Scientist: Which surface of the target, a DUF1450 domain-containing protein from Tumebacillus, does this 92-residue minibinder cover?

Target sequence: MEATEKRFTIEVCSSNQFLDDIETVDWLIATYPEVAIEPADCLDRCGICIRYAYVVINDDFLYAHSVPELKEKIVGYLDSHRAGREDAQK

Starting binder: SEEKIREKLKKRVKLFKKMAKIQVKIKAEEKGSEEERKMYEKIIEYLDELEGKVENKPLEEVRELIEEAKKNPNLRKFMRGMLNSFEKVLAQ

The predicted pose of the binder on its target:
Amino acid sequence: MEATEKRFTIEVCSSNQFLDDIETVDWLIATYPEVAIEPADCLDRCGICIRYAYVVINDDFLYAHSVPELKEKIVGYLDSHRAGREDAQK
Amino acid sequence: SEEKIREKLKKRVKLFKKMAKIQVKIKAEEKGSEEERKMYEKIIEYLDELEGKVENKPLEEVRELIEEAKKNPNLRKFMRGMLNSFEKVLAQ
């Protein structure tokens, strides 16, 4: 109850272009300590893997035409679901 | 080229180590998750070994280490996804 910390698991398909952007993934890990990222071999979205960047966050599916666009959607998702409190990290 | 493949592998090894270390911290703090914590610790050990081979050995030895690990039928999602990621890099 006193912990306002909510954890998010981001699953990334090992064949999806999002995993190829190491800098974005690393940035997310450094920026959101409440996030855990896990690679996965299949997320049952095979037709989408070829055309889109995508992730699954706590069973919610996010996708975009590019990694930068997906990053924006991930950030928006995390901020809206965590209530936007970041100062206490350090 | 082989040089580009090595750079990609090294960067992914570092990234997966960060991911696994976060999981170790989470599992050590929560509850009776000691079996999952041990799993992530083994993944970190594997990544340390793989990193050394990526830096110092022919890519065929790296491929062999990955192929050997994939023979384990008890691999869980993180390890399986990670190994598939390395395999795709090597296939380029």

Colleague: It covers a helical stretch and the neighbouring strands and loops, where hydrophobic side chains lie among acidic ones. The binder meets them mainly through helices 1 and 4. All structures and binding effects here are computed, and none has been tested experimentally.

Scientist: Take residues as the binder's unless we call them the target's. Arg80, on helix 4, forms a salt bridge with target Asp41. Tell me plainly whether R80Q helps or harms binding.

Colleague: It harms predicted binding greatly. The variant finds no reliable placement, which suggests that a neutral amide cannot replace the positive charge facing that aspartate.

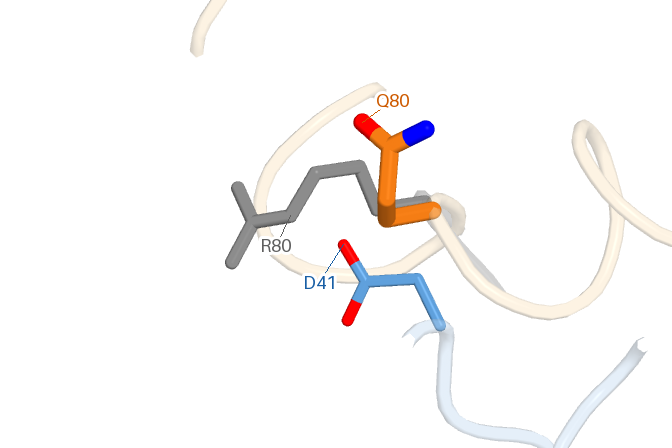
R80Q overlaid on the earlier pose near target Asp41, with the old side chain gray, the new one orange and the target blue. Throughout, dashed lines are the polar contacts of just the one model drawn; only those that persist from model to model count as bonds in the text.

Scientist: Phe16, on helix 1, rests against target Leu19 and Pro39. How does F16L look for binding?

Colleague: Very poor; modelled binding deteriorates sharply, and no convincing complex emerges. Leucine probably cannot fill this hydrophobic patch as the ring does.

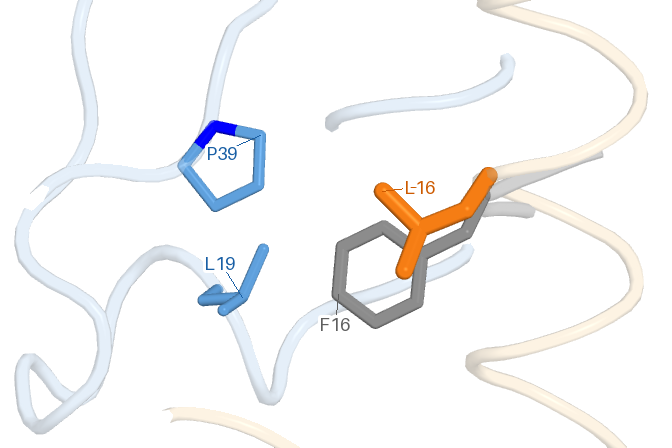
F16L beside target Leu19 and Pro39.

Scientist: Gly81, on helix 4, just grazes target Ser14, Pro39, Ala40 and Asp41. Is complex formation favoured or disfavoured by G81H?

Colleague: Strongly disfavoured in the prediction, with no dependable docking. The helix passes close to the target here, likely leaving too little room for an imidazole ring.

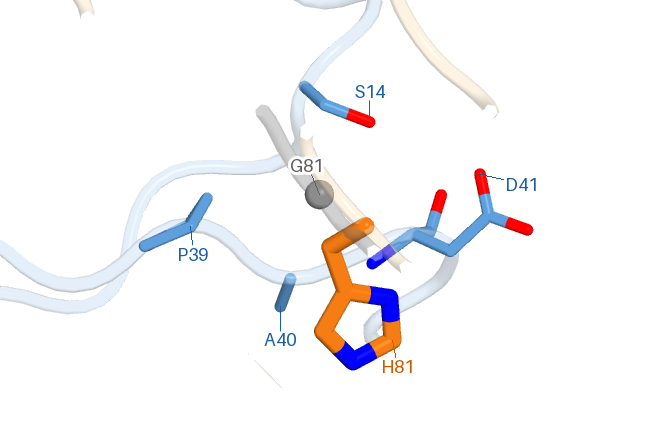
G81H among target Ser14, Pro39, Ala40 and Asp41.

Scientist: Does G81P, at that same glycine, undermine what the baseline, our best design so far, does well?

Colleague: No, it is predicted to keep pace, so Gly81 stays. Proline sits against target Pro39, Ala40 and Asp41, and is apparently compact enough to fit. Asn84 gains a hydrogen bond to target Asp41, but Lys77 loses its salt bridge to target Glu11, so the changes may cancel.

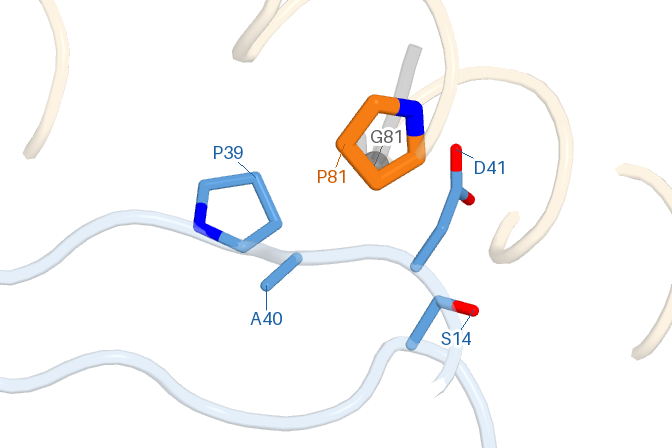
G81P among target Ser14, Pro39, Ala40 and Asp41.

Scientist: Ile26, on helix 1, leans on target Arg7. What is the impact of I26L on binding strength?

Colleague: Predicted strength increases, making this the new baseline. Leu26 lies against target Glu34 and Ala36, while Glu30 pairs with target Arg7 and Asn84 hydrogen bonds to target Asp41. Moving the branch point farther from the backbone may suit this surface better.

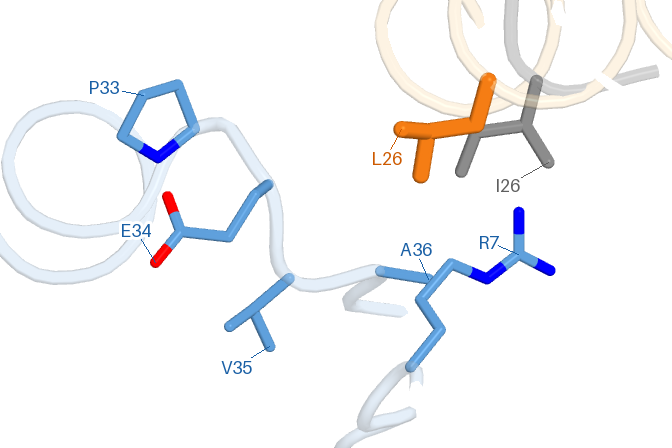
I26L with target Arg7, Glu34, Ala36 and their neighbours.

Scientist: One turn away, binder Ile22 touches target Ile29. Does I22F help or harm?

Colleague: It harms computed binding. The ring spreads over target Pro33 through Ala36, but Leu26 loses target Ala36 and Phe16 loses target Leu19. The added bulk seems to displace useful packing.

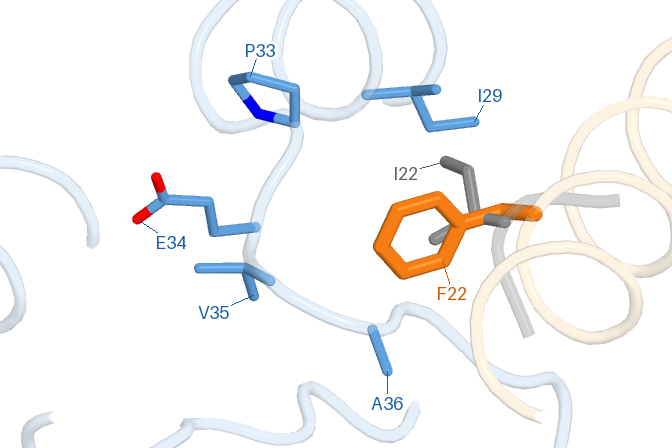
I22F near target Ile29 and Pro33 through Ala36.

Scientist: On helix 4, Asn84 has that hydrogen bond to target Asp41. How does N84F look?

Colleague: Poor; expected binding declines. Phenylalanine contacts target Ser14 and Asp41, but its ring cannot supply the hydrogen bond, and the Lys77 bridge to target Glu11 disappears. This acidic spot probably prefers a polar partner.

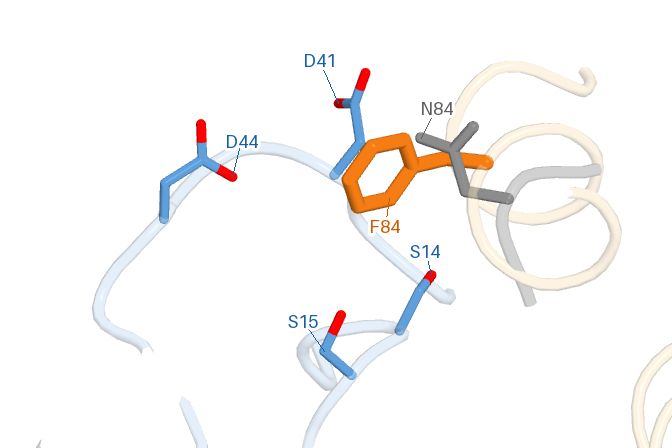
N84F with target Ser14, Ser15, Asp41 and Asp44.

Scientist: And N84K, replacing the same asparagine: is complex formation favoured or disfavoured?

Colleague: Favoured in the model, so it joins I26L in the baseline. Lys84 lies along target Ser14 and Asp41 and hydrogen bonds to the latter's backbone. It plausibly succeeds by combining packing with a donor group and a positive charge near an acid.

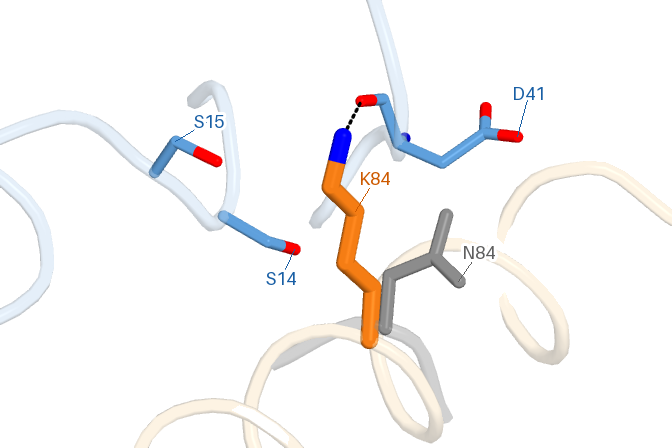
N84K with target Ser14, Ser15 and Asp41.

Scientist: Next door, Ser85 only brushes target Ser14 and Leu19. Does S85F undermine the baseline?

Colleague: Yes, severely, by prediction. No trustworthy arrangement emerges, so there are no contacts to explain why the ring fares badly in this sequence.

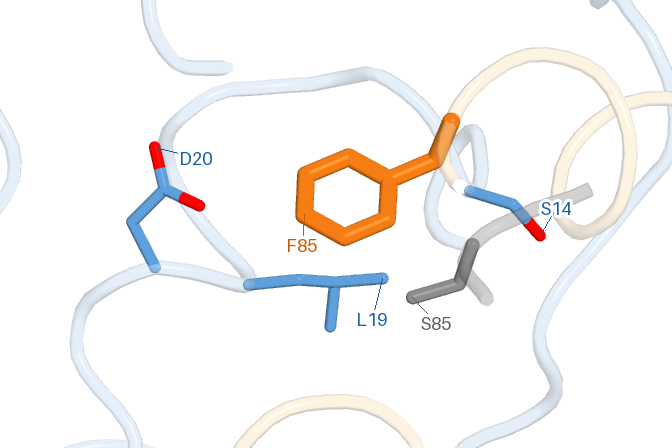
S85F near target Ser14, Leu19 and Asp20.

Scientist: Leu15, on helix 1, nestles against target Ile22, Val25, Asp26 and Ile29. What does L15V do to binding strength?

Colleague: Predicted strength is essentially unaffected, and Leu15 stays. The shorter valine retains target Ile22 and Asp26, while Lys11 picks up target Ile22 and a salt bridge to target Glu23, perhaps offsetting the lost packing.

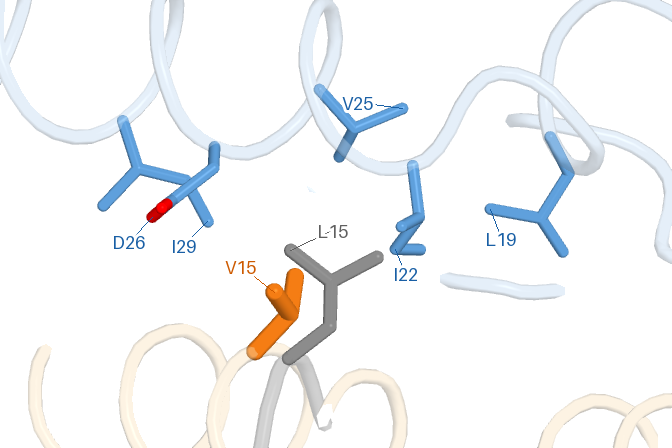
L15V against target Leu19, Ile22, Val25, Asp26 and Ile29.

Scientist: This round combines R12M, F16Y and E29D on helix 1 with K88A on helix 4. In the baseline, Arg12 and Lys88 pair with target Asp20, Glu29 pairs with target Arg7, and Phe16 touches target Pro39. Plainly, does the set help or harm?

Colleague: It does great harm to predicted binding, leaving the binder without a credible position. Removing those positive partners of target Asp20 is a plausible cause, but no single substitution can be blamed.

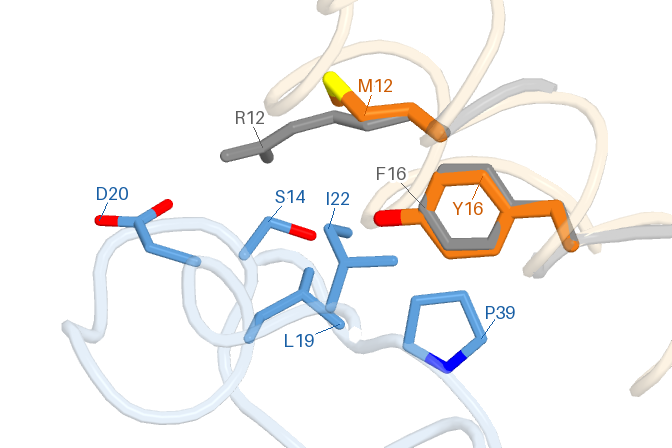
F16Y and R12M overlaid on the earlier pose, near target Leu19, Asp20, Ile22 and Pro39.

Scientist: Lys18, on helix 1, makes a salt bridge with target Asp26 and touches target Ile29. How does K18Q look?

Colleague: Very poor; modelled binding falls steeply. Glutamine still touches target Ile29 and hydrogen bonds to target Asp26, which points to the missing charge as the likely problem.

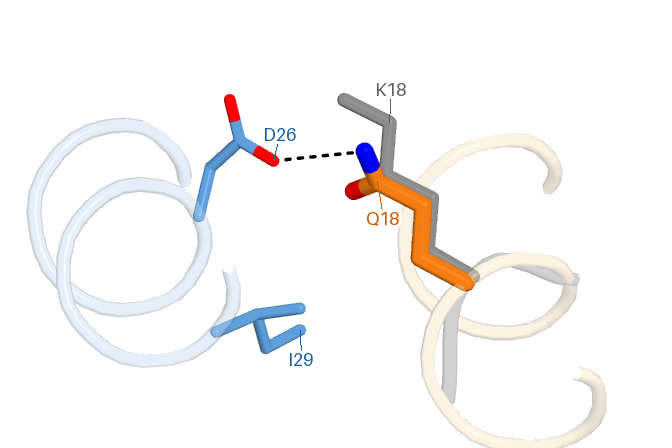
K18Q beside target Asp26 and Ile29.

Scientist: Back to Arg12 and its salt bridge with target Asp20. Does R12H favour or disfavour the complex?

Colleague: It is predicted to disfavour it heavily. His12 rests on target Ile22 and makes no salt bridge, while Leu15 and Lys18 slip off target Ile29. Losing the charge pair with nothing to replace it may be the cost.

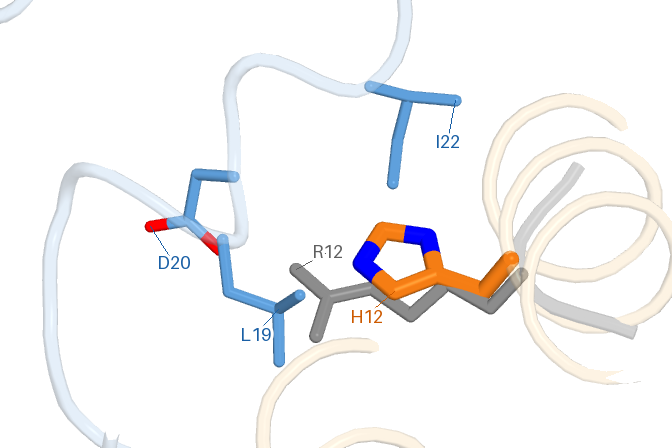
R12H with target Leu19, Asp20 and Ile22.

Scientist: Lys77, on helix 4, pairs with target Glu11 and lies against target Ala40. Does K77Y undermine the baseline?

Colleague: Yes, the computed loss is large. Tyrosine makes no lasting contact, Phe78 loses target Glu38, and Glu29 loses target Arg7. The lysine's charge probably helps anchor this side of the interface.

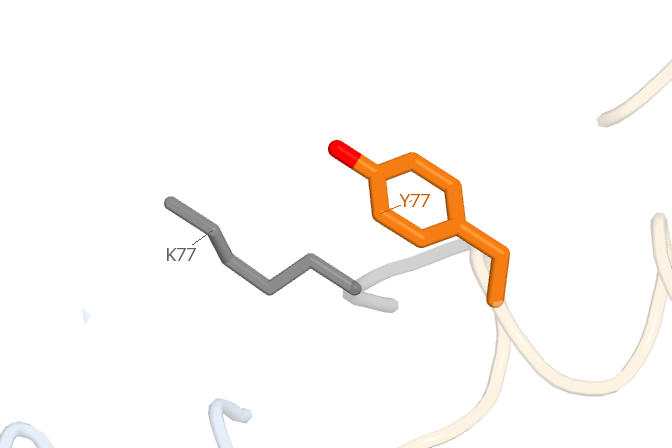
K77Y with the old binder overlaid on the new pose and no target residue close enough to draw.

Scientist: Farther along, Lys88 forms a salt bridge with target Asp20. How does K88Q affect binding strength?

Colleague: Expected strength decreases. Gln88 hydrogen bonds to target Ser15 instead, apparently an inadequate exchange for the ion pair.

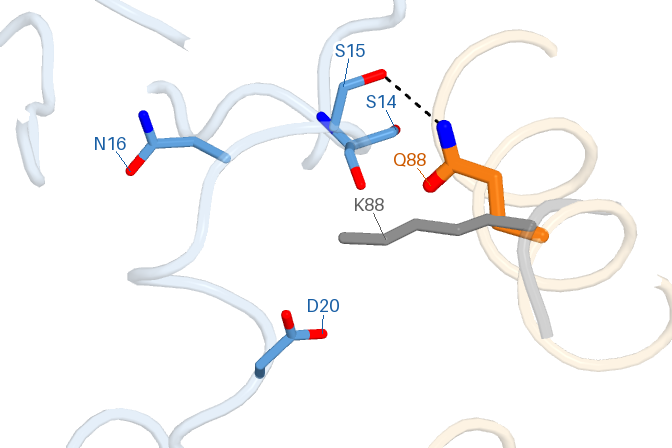
K88Q near target Ser14, Ser15, Asn16 and Asp20.

Scientist: Now take K4R, R12H, I22V and S85F together. Lys4, on helix 1, has no persistent contact, Arg12 pairs with target Asp20, binder Ile22 meets target Ile29, and Ser85 skims target Ser14 and Leu19. Does this round help or harm?

Colleague: It helps predicted binding, and all four enter the baseline. His12 hydrogen bonds to the backbone of target Leu19 and touches target Asp20 and Ile22. Phe85 settles on target Ser14 and Leu19. Val22 hardly reaches the target, and Arg4 holds no contact. Meanwhile, Lys8 gains a salt bridge to target Asp20.

Scientist: Yet R12H and S85F each fare badly alone.

Colleague: Yes, so their effects seem to depend on context. Lys8 may take over the role of Arg12 while the rings meet around target Leu19, but nothing isolates which substitutions produce the gain.

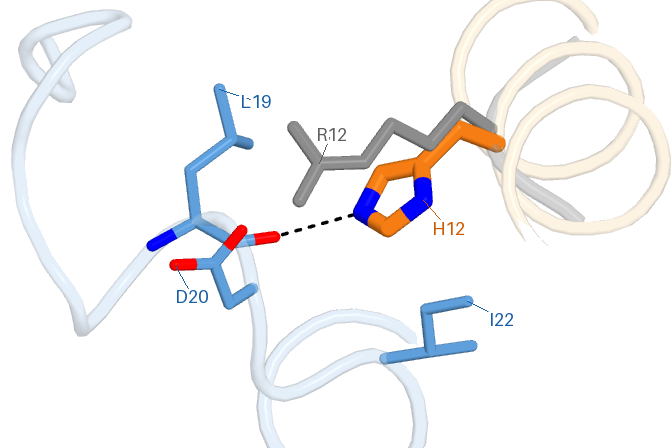
R12H, from the combined substitutions, with target Leu19, Asp20 and Ile22.

Scientist: Lys18 still lies against target Asp26 and pairs with it. How does K18E look?

Colleague: Very poor; predicted binding drops sharply, with no well-defined complex. Glutamate would put one negative charge against another. Together with K18Q, this suggests that the position needs a positive charge.

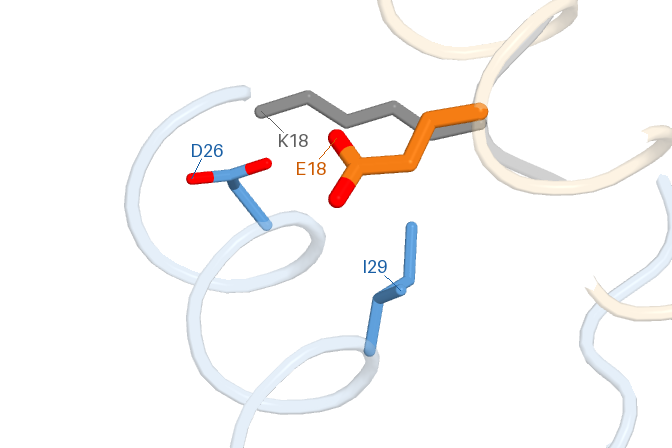
K18E overlaid on the earlier pose beside target Asp26 and Ile29.

Scientist: Which design comes out best overall?

Colleague: The one carrying K4R, R12H, I22V, I26L, N84K and S85F. It is predicted to bind far better than the starting binder, and its interface is modelled with confidence.

Final binder: SEERIREKLKKHVKLFKKMAKVQVKLKAEEKGSEEERKMYEKIIEYLDELEGKVENKPLEEVRELIEEAKKNPNLRKFMRGMLKFFEKVLAQ

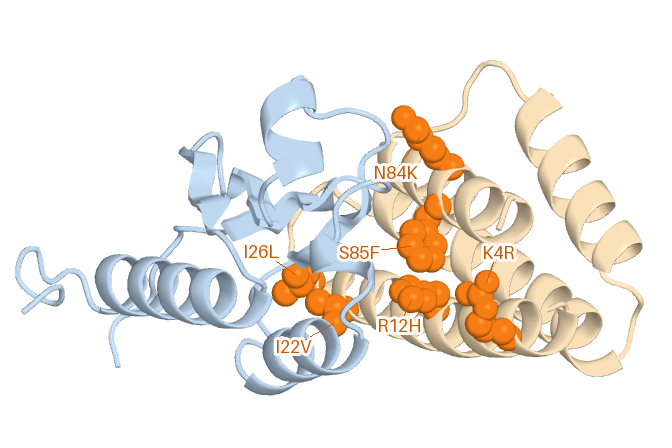
The whole final complex, with the target pale blue, the binder pale orange and side chains that differ from the start as orange spheres.

Scientist: So what does this target want from a binder?

Colleague: The predictions favour positive side chains facing its acids: Lys18 at target Asp26, Lys77 at target Glu11, Arg80 and Lys84 at target Asp41, and Lys8 and Lys88 at target Asp20. Gln23 and Tyr40 add hydrogen bonds to target Glu38, though no round varies them.

Between those charges, they favour closely fitted hydrophobic groups: Phe16 on target Leu19 and Pro39, Leu26 by target Ala36, and leucine or valine at position 15 against the target helix. Met19 and Phe78, also unvaried, cover the target strand from Ile37 to Pro39. His12 and Phe85 suit the area around target Leu19, but are favoured only within the combination that includes Arg4 and Val22.

They argue against neutralising or reversing the interface's positive charges without a replacement, shrinking Phe16 to leucine, or placing aromatic rings at binder positions 22, 77, 81 and 84.